# Mutating a nanobody against a DUF6985 domain-containing protein

The target is a DUF6985 domain-containing protein from Bacillota: MNKQKIKIWGRSFDLPVMIKEYDNNGATDVQKDACSKMGDGSILWDSSKDGVEKYIIKNGLKENGIKEVDNIFKYVMPKSIYIPQTSKRTVGILCDYKFDKEHGLAIVFENEKYKKVGLEDIII

The binder starts as this nanobody, numbered sequentially along the chain: EVQLVESGGGVVQPGGSLRLSCVASRIISNLDFMAWYRQTPGNQRDWLATIFMGDYKRYADSVKGRFTVSRDNAKNTVYLQMNSLRPEDTALYYCRDLGNNYWGQGTLVTVSS

Predicted starting complex, target first:
Amino acid sequence: MNKQKIKIWGRSFDLPVMIKEYDNNGATDVQKDACSKMGDGSILWDSSKDGVEKYIIKNGLKENGIKEVDNIFKYVMPKSIYIPQTSKRTVGILCDYKFDKEHGLAIVFENEKYKKVGLEDIII
Amino acid sequence: EVQLVESGGGVVQPGGSLRLSCVASRIISNLDFMAWYRQTPGNQRDWLATIFMGDYKRYADSVKGRFTVSRDNAKNTVYLQMNSLRPEDTALYYCRDLGNNYWGQGTLVTVSS
Repeated sequence: MNKQKIKIWGRSFDLPVMIKEYDNNGATDVQKDACSKMGDGSILWDSSKDGVEKYIIKNGLKENGIKEVDNIFKYVMPKSIYIPQTSKRTVGILCDYKFDKEHGLAIVFENEKYKKVGLEDIII
Repeated sequence: EVQLVESGGGVVQPGGSLRLSCVASRIISNLDFMAWYRQTPGNQRDWLATIFMGDYKRYADSVKGRFTVSRDNAKNTVYLQMNSLRPEDTALYYCRDLGNNYWGQGTLVTVSS
């Protein structure tokens, strides 16, 4: 499985790229194009920071008063890049997530723009 | 029809090891996202481990370091290697296909002296 170096939120990772394929058809042109256009992607990946921090605050804080995220990596750790087979160029960064270790967190990008963040079932 | 079949459960003494297998039927074309759970009577199923496409794996804190999930795509099988077993690991163990949301029927593990 190929790996892709990315820089996200100031930290570098060498992440496996998981391309969803059905039957013997291989990767689609849309998926190949998504891979090609992501590059090392630092501006793209960093565009997710505010959305992910907002998500963590809203969905991960139970009480007590964490009103800002001082170190996003305490809560969210990027682990792999997932490319579903969809009509749009779609890239997900799948992450360990402190507040839901079973489901994890997916940061979803479409057509080289940040789209949404949620539990991983939103993309797998 | 049954899409996932677990096996390898049994009775083992504390400190022992078991290897569970989950064989997927042909209706499941790939093992891209597979997970193991366990359940004791009167409780919800507890998540234990997930194996993703490739070698990425995630574990619950209660089993990290003792349990290892793996996959053999040629045999269409996912494994759970369980080491240093404790009485509290006694449970019915299930595998699950996360992509299709299929569950196996479970295999019983009993850890007792």

Every structure and every effect of a mutation described here is computed rather than measured.

Candidate 1. The R58I variant, set against the starting design as baseline, is predicted to be a far weaker binder. In the binder's CDR2, Arg58 forms salt bridges with target Asp96 and Glu120 and hydrogen bonds to the backbone of target Cys95 and Glu102. Isoleucine's side chain can do neither, which probably explains why no reliable binding pose emerges. Arg58 stays.

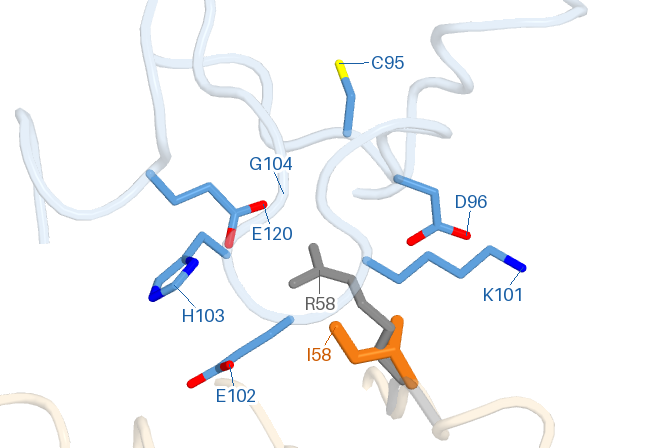
R58I overlaid on the baseline pose, with the old side chain gray, the new one orange and target residues, including Cys95, Asp96, Glu102 and Glu120, blue. In every panel, a dashed line is a polar contact in that particular model; the text counts only contacts that most of the models share.

Candidate 2. G99V, within the binder's CDR3, is predicted to strongly disfavor binding. Gly99 has no consistent contact with the target, yet the valine variant cannot be placed with confidence. The contacts do not explain this; perhaps the loop accommodates a branched side chain poorly. The mutation is dropped.

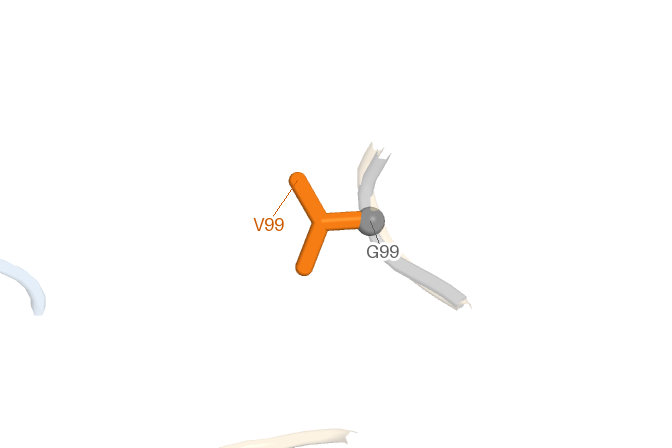
G99V overlaid on the baseline pose, with no target residue near enough to draw.

Candidate 3. As a result of R58Y, much of the predicted affinity is lost, and the binder finds no settled position. Tyrosine can donate a hydrogen bond, but it has no positive charge to pair with target Asp96 and Glu120. Size and a polar tip are apparently not enough, so Arg58 remains.

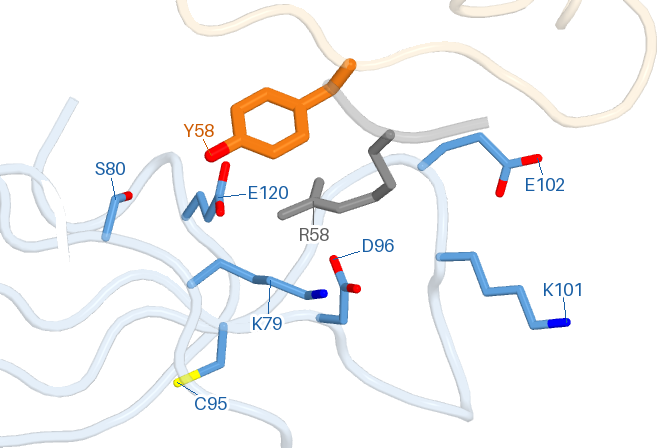
R58Y beside target Lys79, Asp96, Glu102 and Glu120.

Candidate 4. The modelled affinity conferred by D32E roughly equals that of the baseline. Asp32, in the binder's CDR1, forms a salt bridge with target Lys20. Glutamate keeps the bridge and, being one methylene longer, also rests against the lysine. Either acid seems to serve, and with no clear gain, Asp32 is retained.

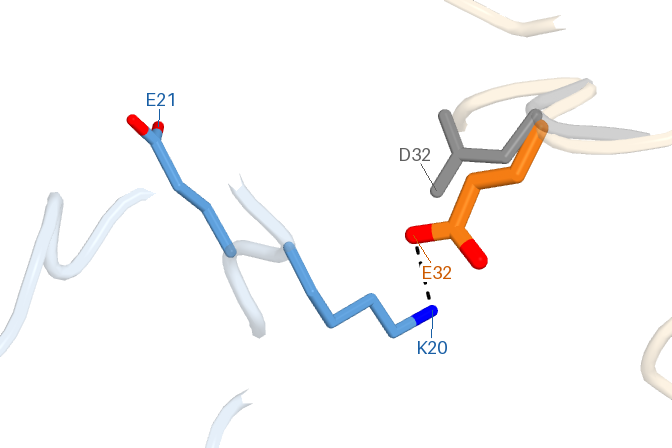
D32E beside target Lys20 and Glu21.

Candidate 5. Applied to the baseline, N30G+D32N+M53P sharply disfavors predicted binding. All three original binder residues engage target Lys20: Asn30 by a hydrogen bond, Asp32 by its salt bridge, and Met53 by packing that extends to target Met18 and Tyr82. Afterward the pose shifts, Gly30 only grazes Lys20, Asn32 and Pro53 lie against Met18, and binder Phe33 reaches target Leu94. Releasing Lys20 is a plausible cause, though no single mutation can be blamed. None is kept.

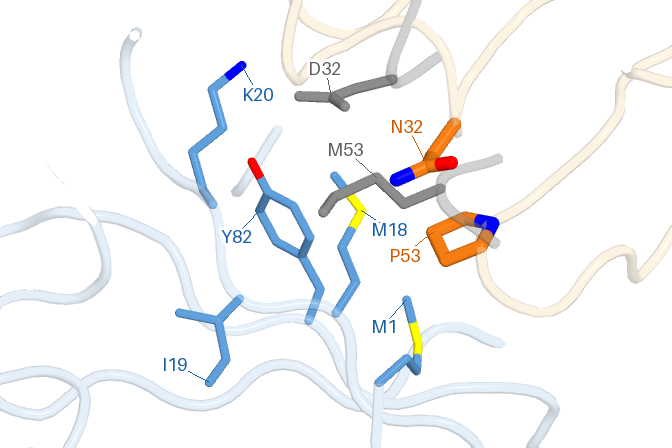
M53P and D32N with target Met18, Lys20 and Tyr82.

Candidate 6. The R58Q variant is expected to bind far more weakly than the baseline and yields no dependable pose. Glutamine is flexible and can form hydrogen bonds, but it is neutral and shorter than arginine. Together with the isoleucine and tyrosine results, this suggests that target Asp96 and Glu120 call for arginine's charge and reach. The baseline stands.

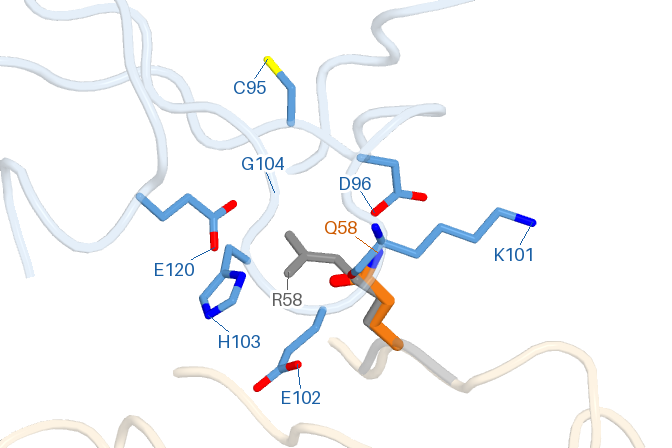
R58Q overlaid on the baseline pose near target Cys95, Asp96, Glu102 and Glu120.

Candidate 7. G54H, within the binder's CDR2, is predicted to favor binding. Glycine only brushes target Met1, whereas histidine packs against both Met1 and Met18 of the target. The likely benefit is that a side chain now occupies open space beside these flexible, nonpolar methionines. G54H joins the baseline.

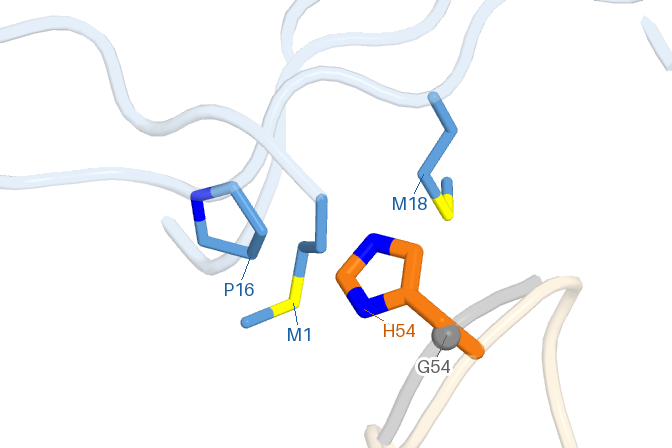
G54H with target Met1, Pro16 and Met18.

Candidate 8. With F33Y, computed affinity falls steeply. Phe33, in the binder's CDR1, sits against target Tyr82 and Ile124, and tyrosine retains only the Ile124 contact. Binder Phe52 also loses its packing against target Met18, Leu94 and Glu120. The added hydroxyl may fit poorly in this largely nonpolar patch and displace its neighbors. Phe33 stays.

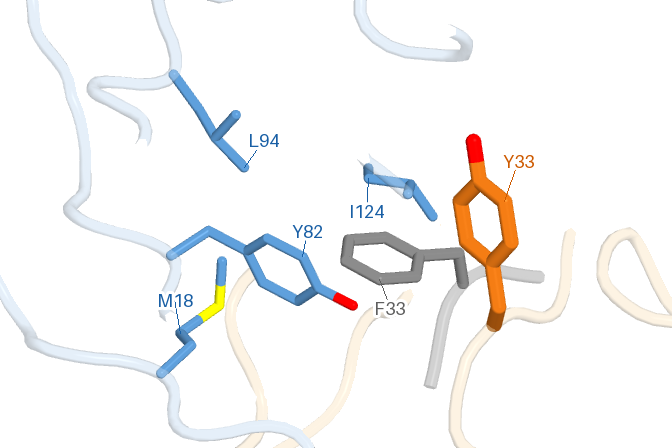
F33Y with target Met18, Tyr82, Leu94 and Ile124.

Candidate 9. The predicted affinity conferred by F33G trails far behind that of the baseline. Glycine removes the ring that meets target Tyr82 and Ile124, and no convincing complex is obtained. An empty space in the hydrophobic contact, perhaps with a looser loop, would account for the loss. The mutation is discarded.

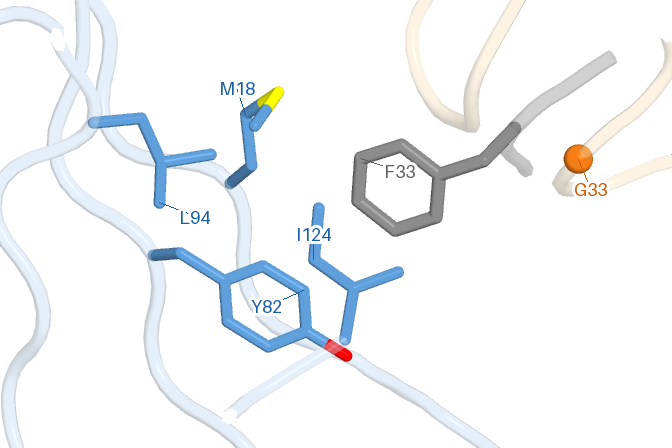
F33G beside target Met18, Tyr82, Leu94 and Ile124.

Candidate 10. Introduced into the baseline, F33W+F52I+Y56E strongly disfavors modelled binding and leaves the pose uncertain. Binder Phe33 and Phe52, both packed against the target, become a larger ring and a branched chain. Tyr56 of CDR2, which leans on target Lys79 and hydrogen bonds to target Asp96, becomes an acid that Asp96 might repel. These effects cannot be separated, and the set is rejected.

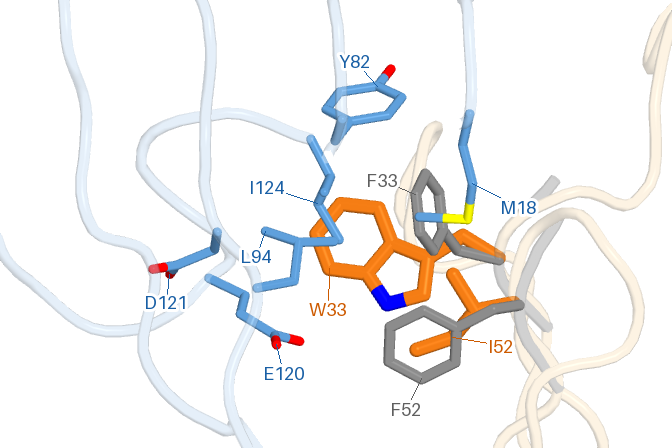
F33W and F52I overlaid on the baseline pose near target Met18, Tyr82, Leu94, Glu120 and Ile124.

Candidate 11. The Y56H+R58S+L98V variant is a far weaker predicted binder than the baseline, with no trustworthy pose. It replaces binder Tyr56 and Arg58, both partners of target Asp96, along with CDR3 Leu98, which only skims target Ile124. Given the earlier substitutions, losing arginine could be enough, although the other mutations may contribute. The baseline is unchanged.

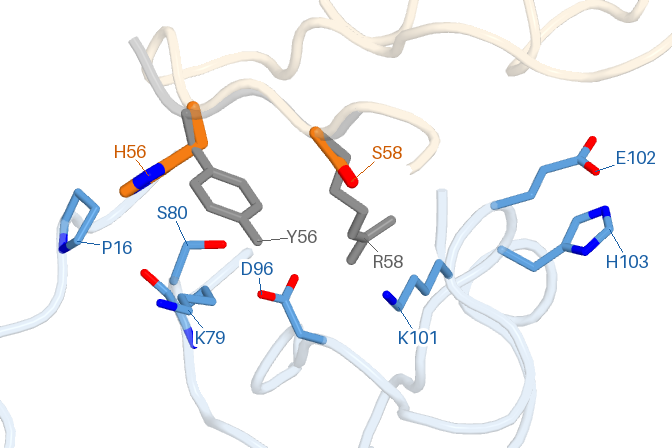
R58S and Y56H overlaid on the baseline pose near target Lys79, Ser80, Asp96 and Glu102.

Candidate 12. F52L, within the binder's CDR2, favors binding in the prediction. Phe52 packs against target Met18, Leu94 and Glu120, while the smaller leucine makes only a glancing contact with Glu120. Meanwhile, binder Tyr56 gains packing against target Asp96. Less bulk may let the neighboring residues settle better, so a residue's own contacts can be a poor guide to its value. F52L is carried forward alongside G54H.

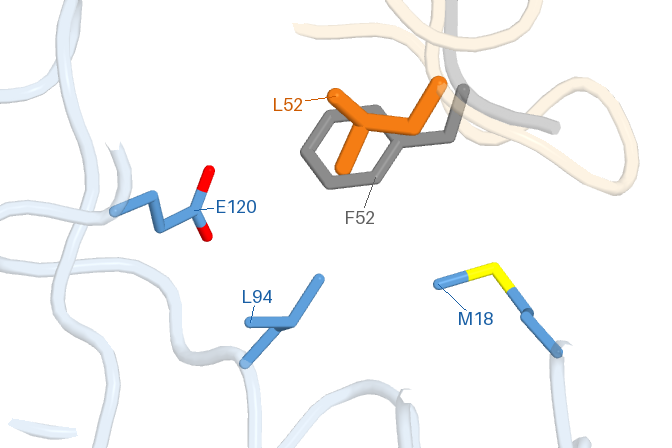
F52L with target Met18, Leu94 and Glu120.

Candidate 13. As a result of H54S+G99P+N100F, predicted affinity is gained. Binder His54 by now packs only against target Met18; serine keeps that contact, adds target Pro16 and hydrogen bonds to target Ser80. In CDR3, Pro99 rests on target Ile124, which glycine was merely grazing, and may stiffen the loop. Binder position 100 has no lasting contact before or after, while binder Phe33 gains target Met18. The credit cannot be divided, and all three mutations enter the baseline.

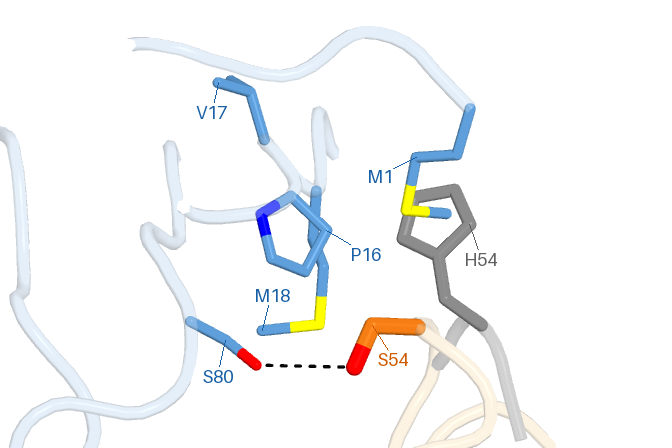
H54S with target Pro16, Met18 and Ser80.

Candidate 14. The affinity computed for D32S+T50V+Y56F falls far short of the baseline's, and the binder's placement becomes unreliable. Serine removes the charge that pairs with target Lys20, and phenylalanine lacks the hydroxyl for bonding to target Asp96. Valine replaces a CDR2 threonine lying at the fringe of target Glu102. Each mutation removes a polar group, but which matters most is unresolved. None is adopted.

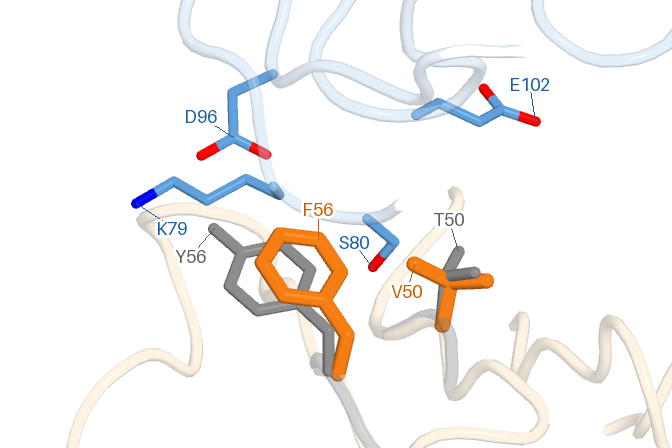
Y56F and T50V overlaid on the baseline pose near target Lys79, Ser80, Asp96 and Glu102.

Candidate 15. Applied to the baseline, S54E is predicted to disfavor binding. Glutamate still meets target Met18 but gives up Pro16 and the hydrogen bond to Ser80. Binder Phe33 and Tyr56 lose their packing against target Met18 and Asp96, respectively, and binder Arg58 switches its hydrogen bonding from the backbone of target Cys95 to that of Lys101 and Glu102. A long, charged side chain seems to suit this spot less well, so Ser54 stays.

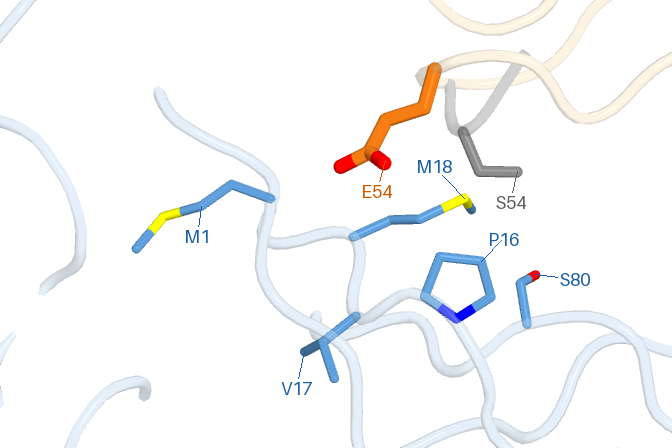
S54E beside target Pro16, Met18 and Ser80.

Candidate 16. Set against the baseline, the F33T+Y56N+L98F variant is modelled as a much weaker binder, without a well-defined pose. Threonine is probably too small to cover target Met18, Tyr82, Leu94 and Ile124 as Phe33 does, and asparagine lacks the reach of Tyr56 toward target Lys79 and Asp96. Whatever the new ring at binder position 98 does near Ile124 is hidden in the combined result. The set is dropped.

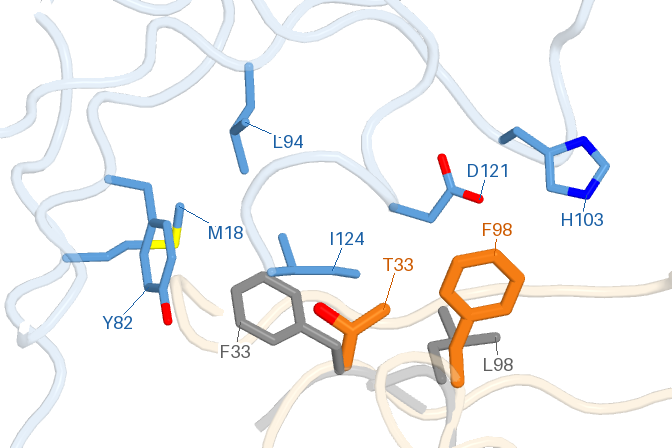
F33T and L98F overlaid on the baseline pose near target Met18, Tyr82, Leu94 and Ile124.

Candidate 17. F33V+L52F+R96S, spread across the binder's CDRs, heavily disfavors predicted binding. Of the target residues under Phe33, valine keeps only Ile124, although the restored Phe52 packs against Met18 and Leu94. Binder Ser96 loses arginine's faint contact with target Glu102. Binder Ile28, Ser29 and Asn30 gain contacts with target Asp23, Tyr22 and Ile19, respectively, but binder Met53 leaves target Lys20 and Tyr82, and binder Ser54 loses its bond to target Ser80. The new contacts apparently cannot offset these losses, and the baseline holds.

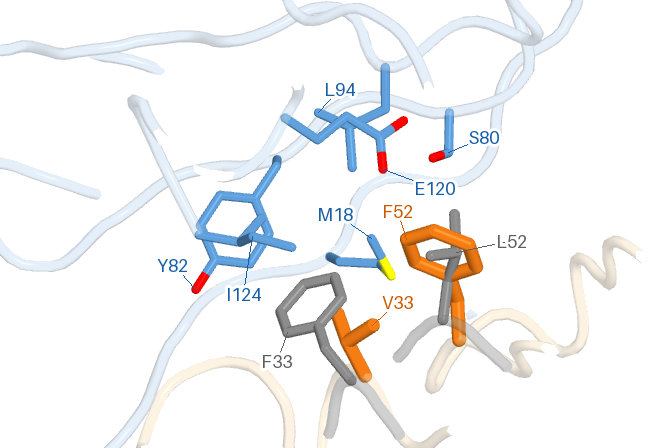
F33V and L52F with target Met18, Tyr82, Leu94 and Ile124.

Candidate 18. F33L brings a large loss of predicted affinity. Leucine holds on to target Ile124 but not Met18, Tyr82 or Leu94. Binder Ser54 parts from target Pro16 and Ser80, and binder Arg58 trades the backbone of target Cys95 for that of Lys101. New contacts from binder Asp32 to target Ile124 and from binder Thr50 to the target Glu102 backbone do not compensate. Hydrophobicity alone seems insufficient without the broad, flat ring, and Phe33 is kept.

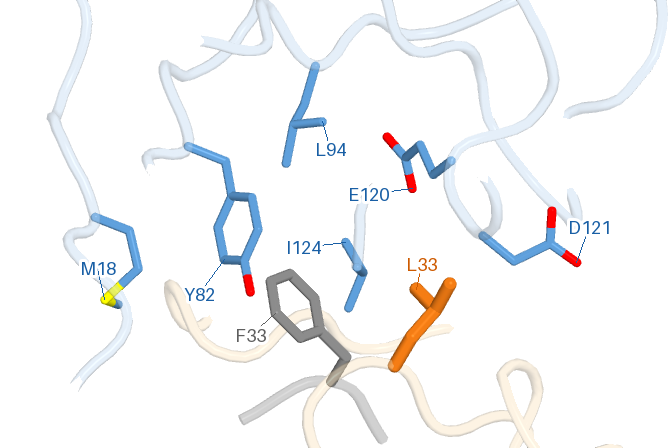
F33L with target Met18, Tyr82, Leu94 and Ile124.

The best design overall is candidate 13, which carries F52L+G54S+G99P+N100F relative to the start. It is predicted to bind far better than the starting nanobody, and its interface is modelled with confidence.

Its sequence is: EVQLVESGGGVVQPGGSLRLSCVASRIISNLDFMAWYRQTPGNQRDWLATILMSDYKRYADSVKGRFTVSRDNAKNTVYLQMNSLRPEDTALYYCRDLPFNYWGQGTLVTVSS

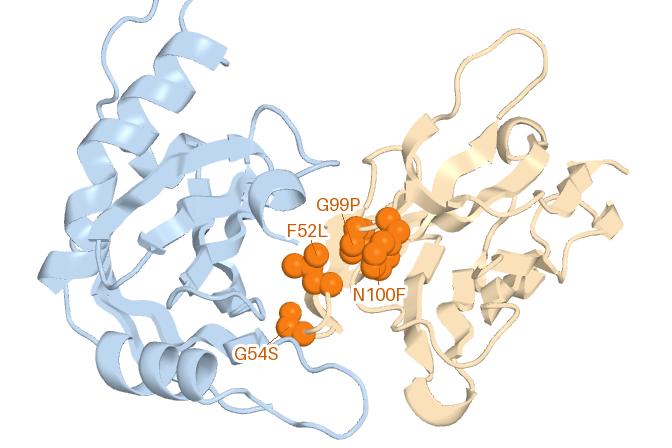
The whole final complex, with the target pale blue, the binder pale orange and the side chains that differ from the start as orange spheres.

For this target, the predictions favor a binder built around Phe33 and Arg58. Phe33 lays a plain aromatic ring across target Met18, Tyr82, Leu94 and Ile124, while Arg58 brings a long, positively charged side chain to target Asp96 and Glu120. Around them, the favored design has an acid at position 32 for target Lys20, Met53 against target Met18, Lys20 and Tyr82, and Tyr56 for target Lys79 and Asp96. The case for these three is less direct, because each feature was removed only in combination. In the framework, binder Tyr37, Trp47 and Asp61 engage target Lys101 and Glu102, but were never varied.

The predicted gains lie beside this core. Leucine is preferred to phenylalanine at binder position 52. At position 54, histidine improves on glycine, and serine, which bonds to target Ser80, does better than glutamate. Pro99 against target Ile124 is favored as part of a set with Ser54 and Phe100. The predictions argue against replacing Arg58 with a neutral residue, shrinking Phe33 or adding a hydroxyl to it, placing valine at position 99, and stripping away several polar contacts at once.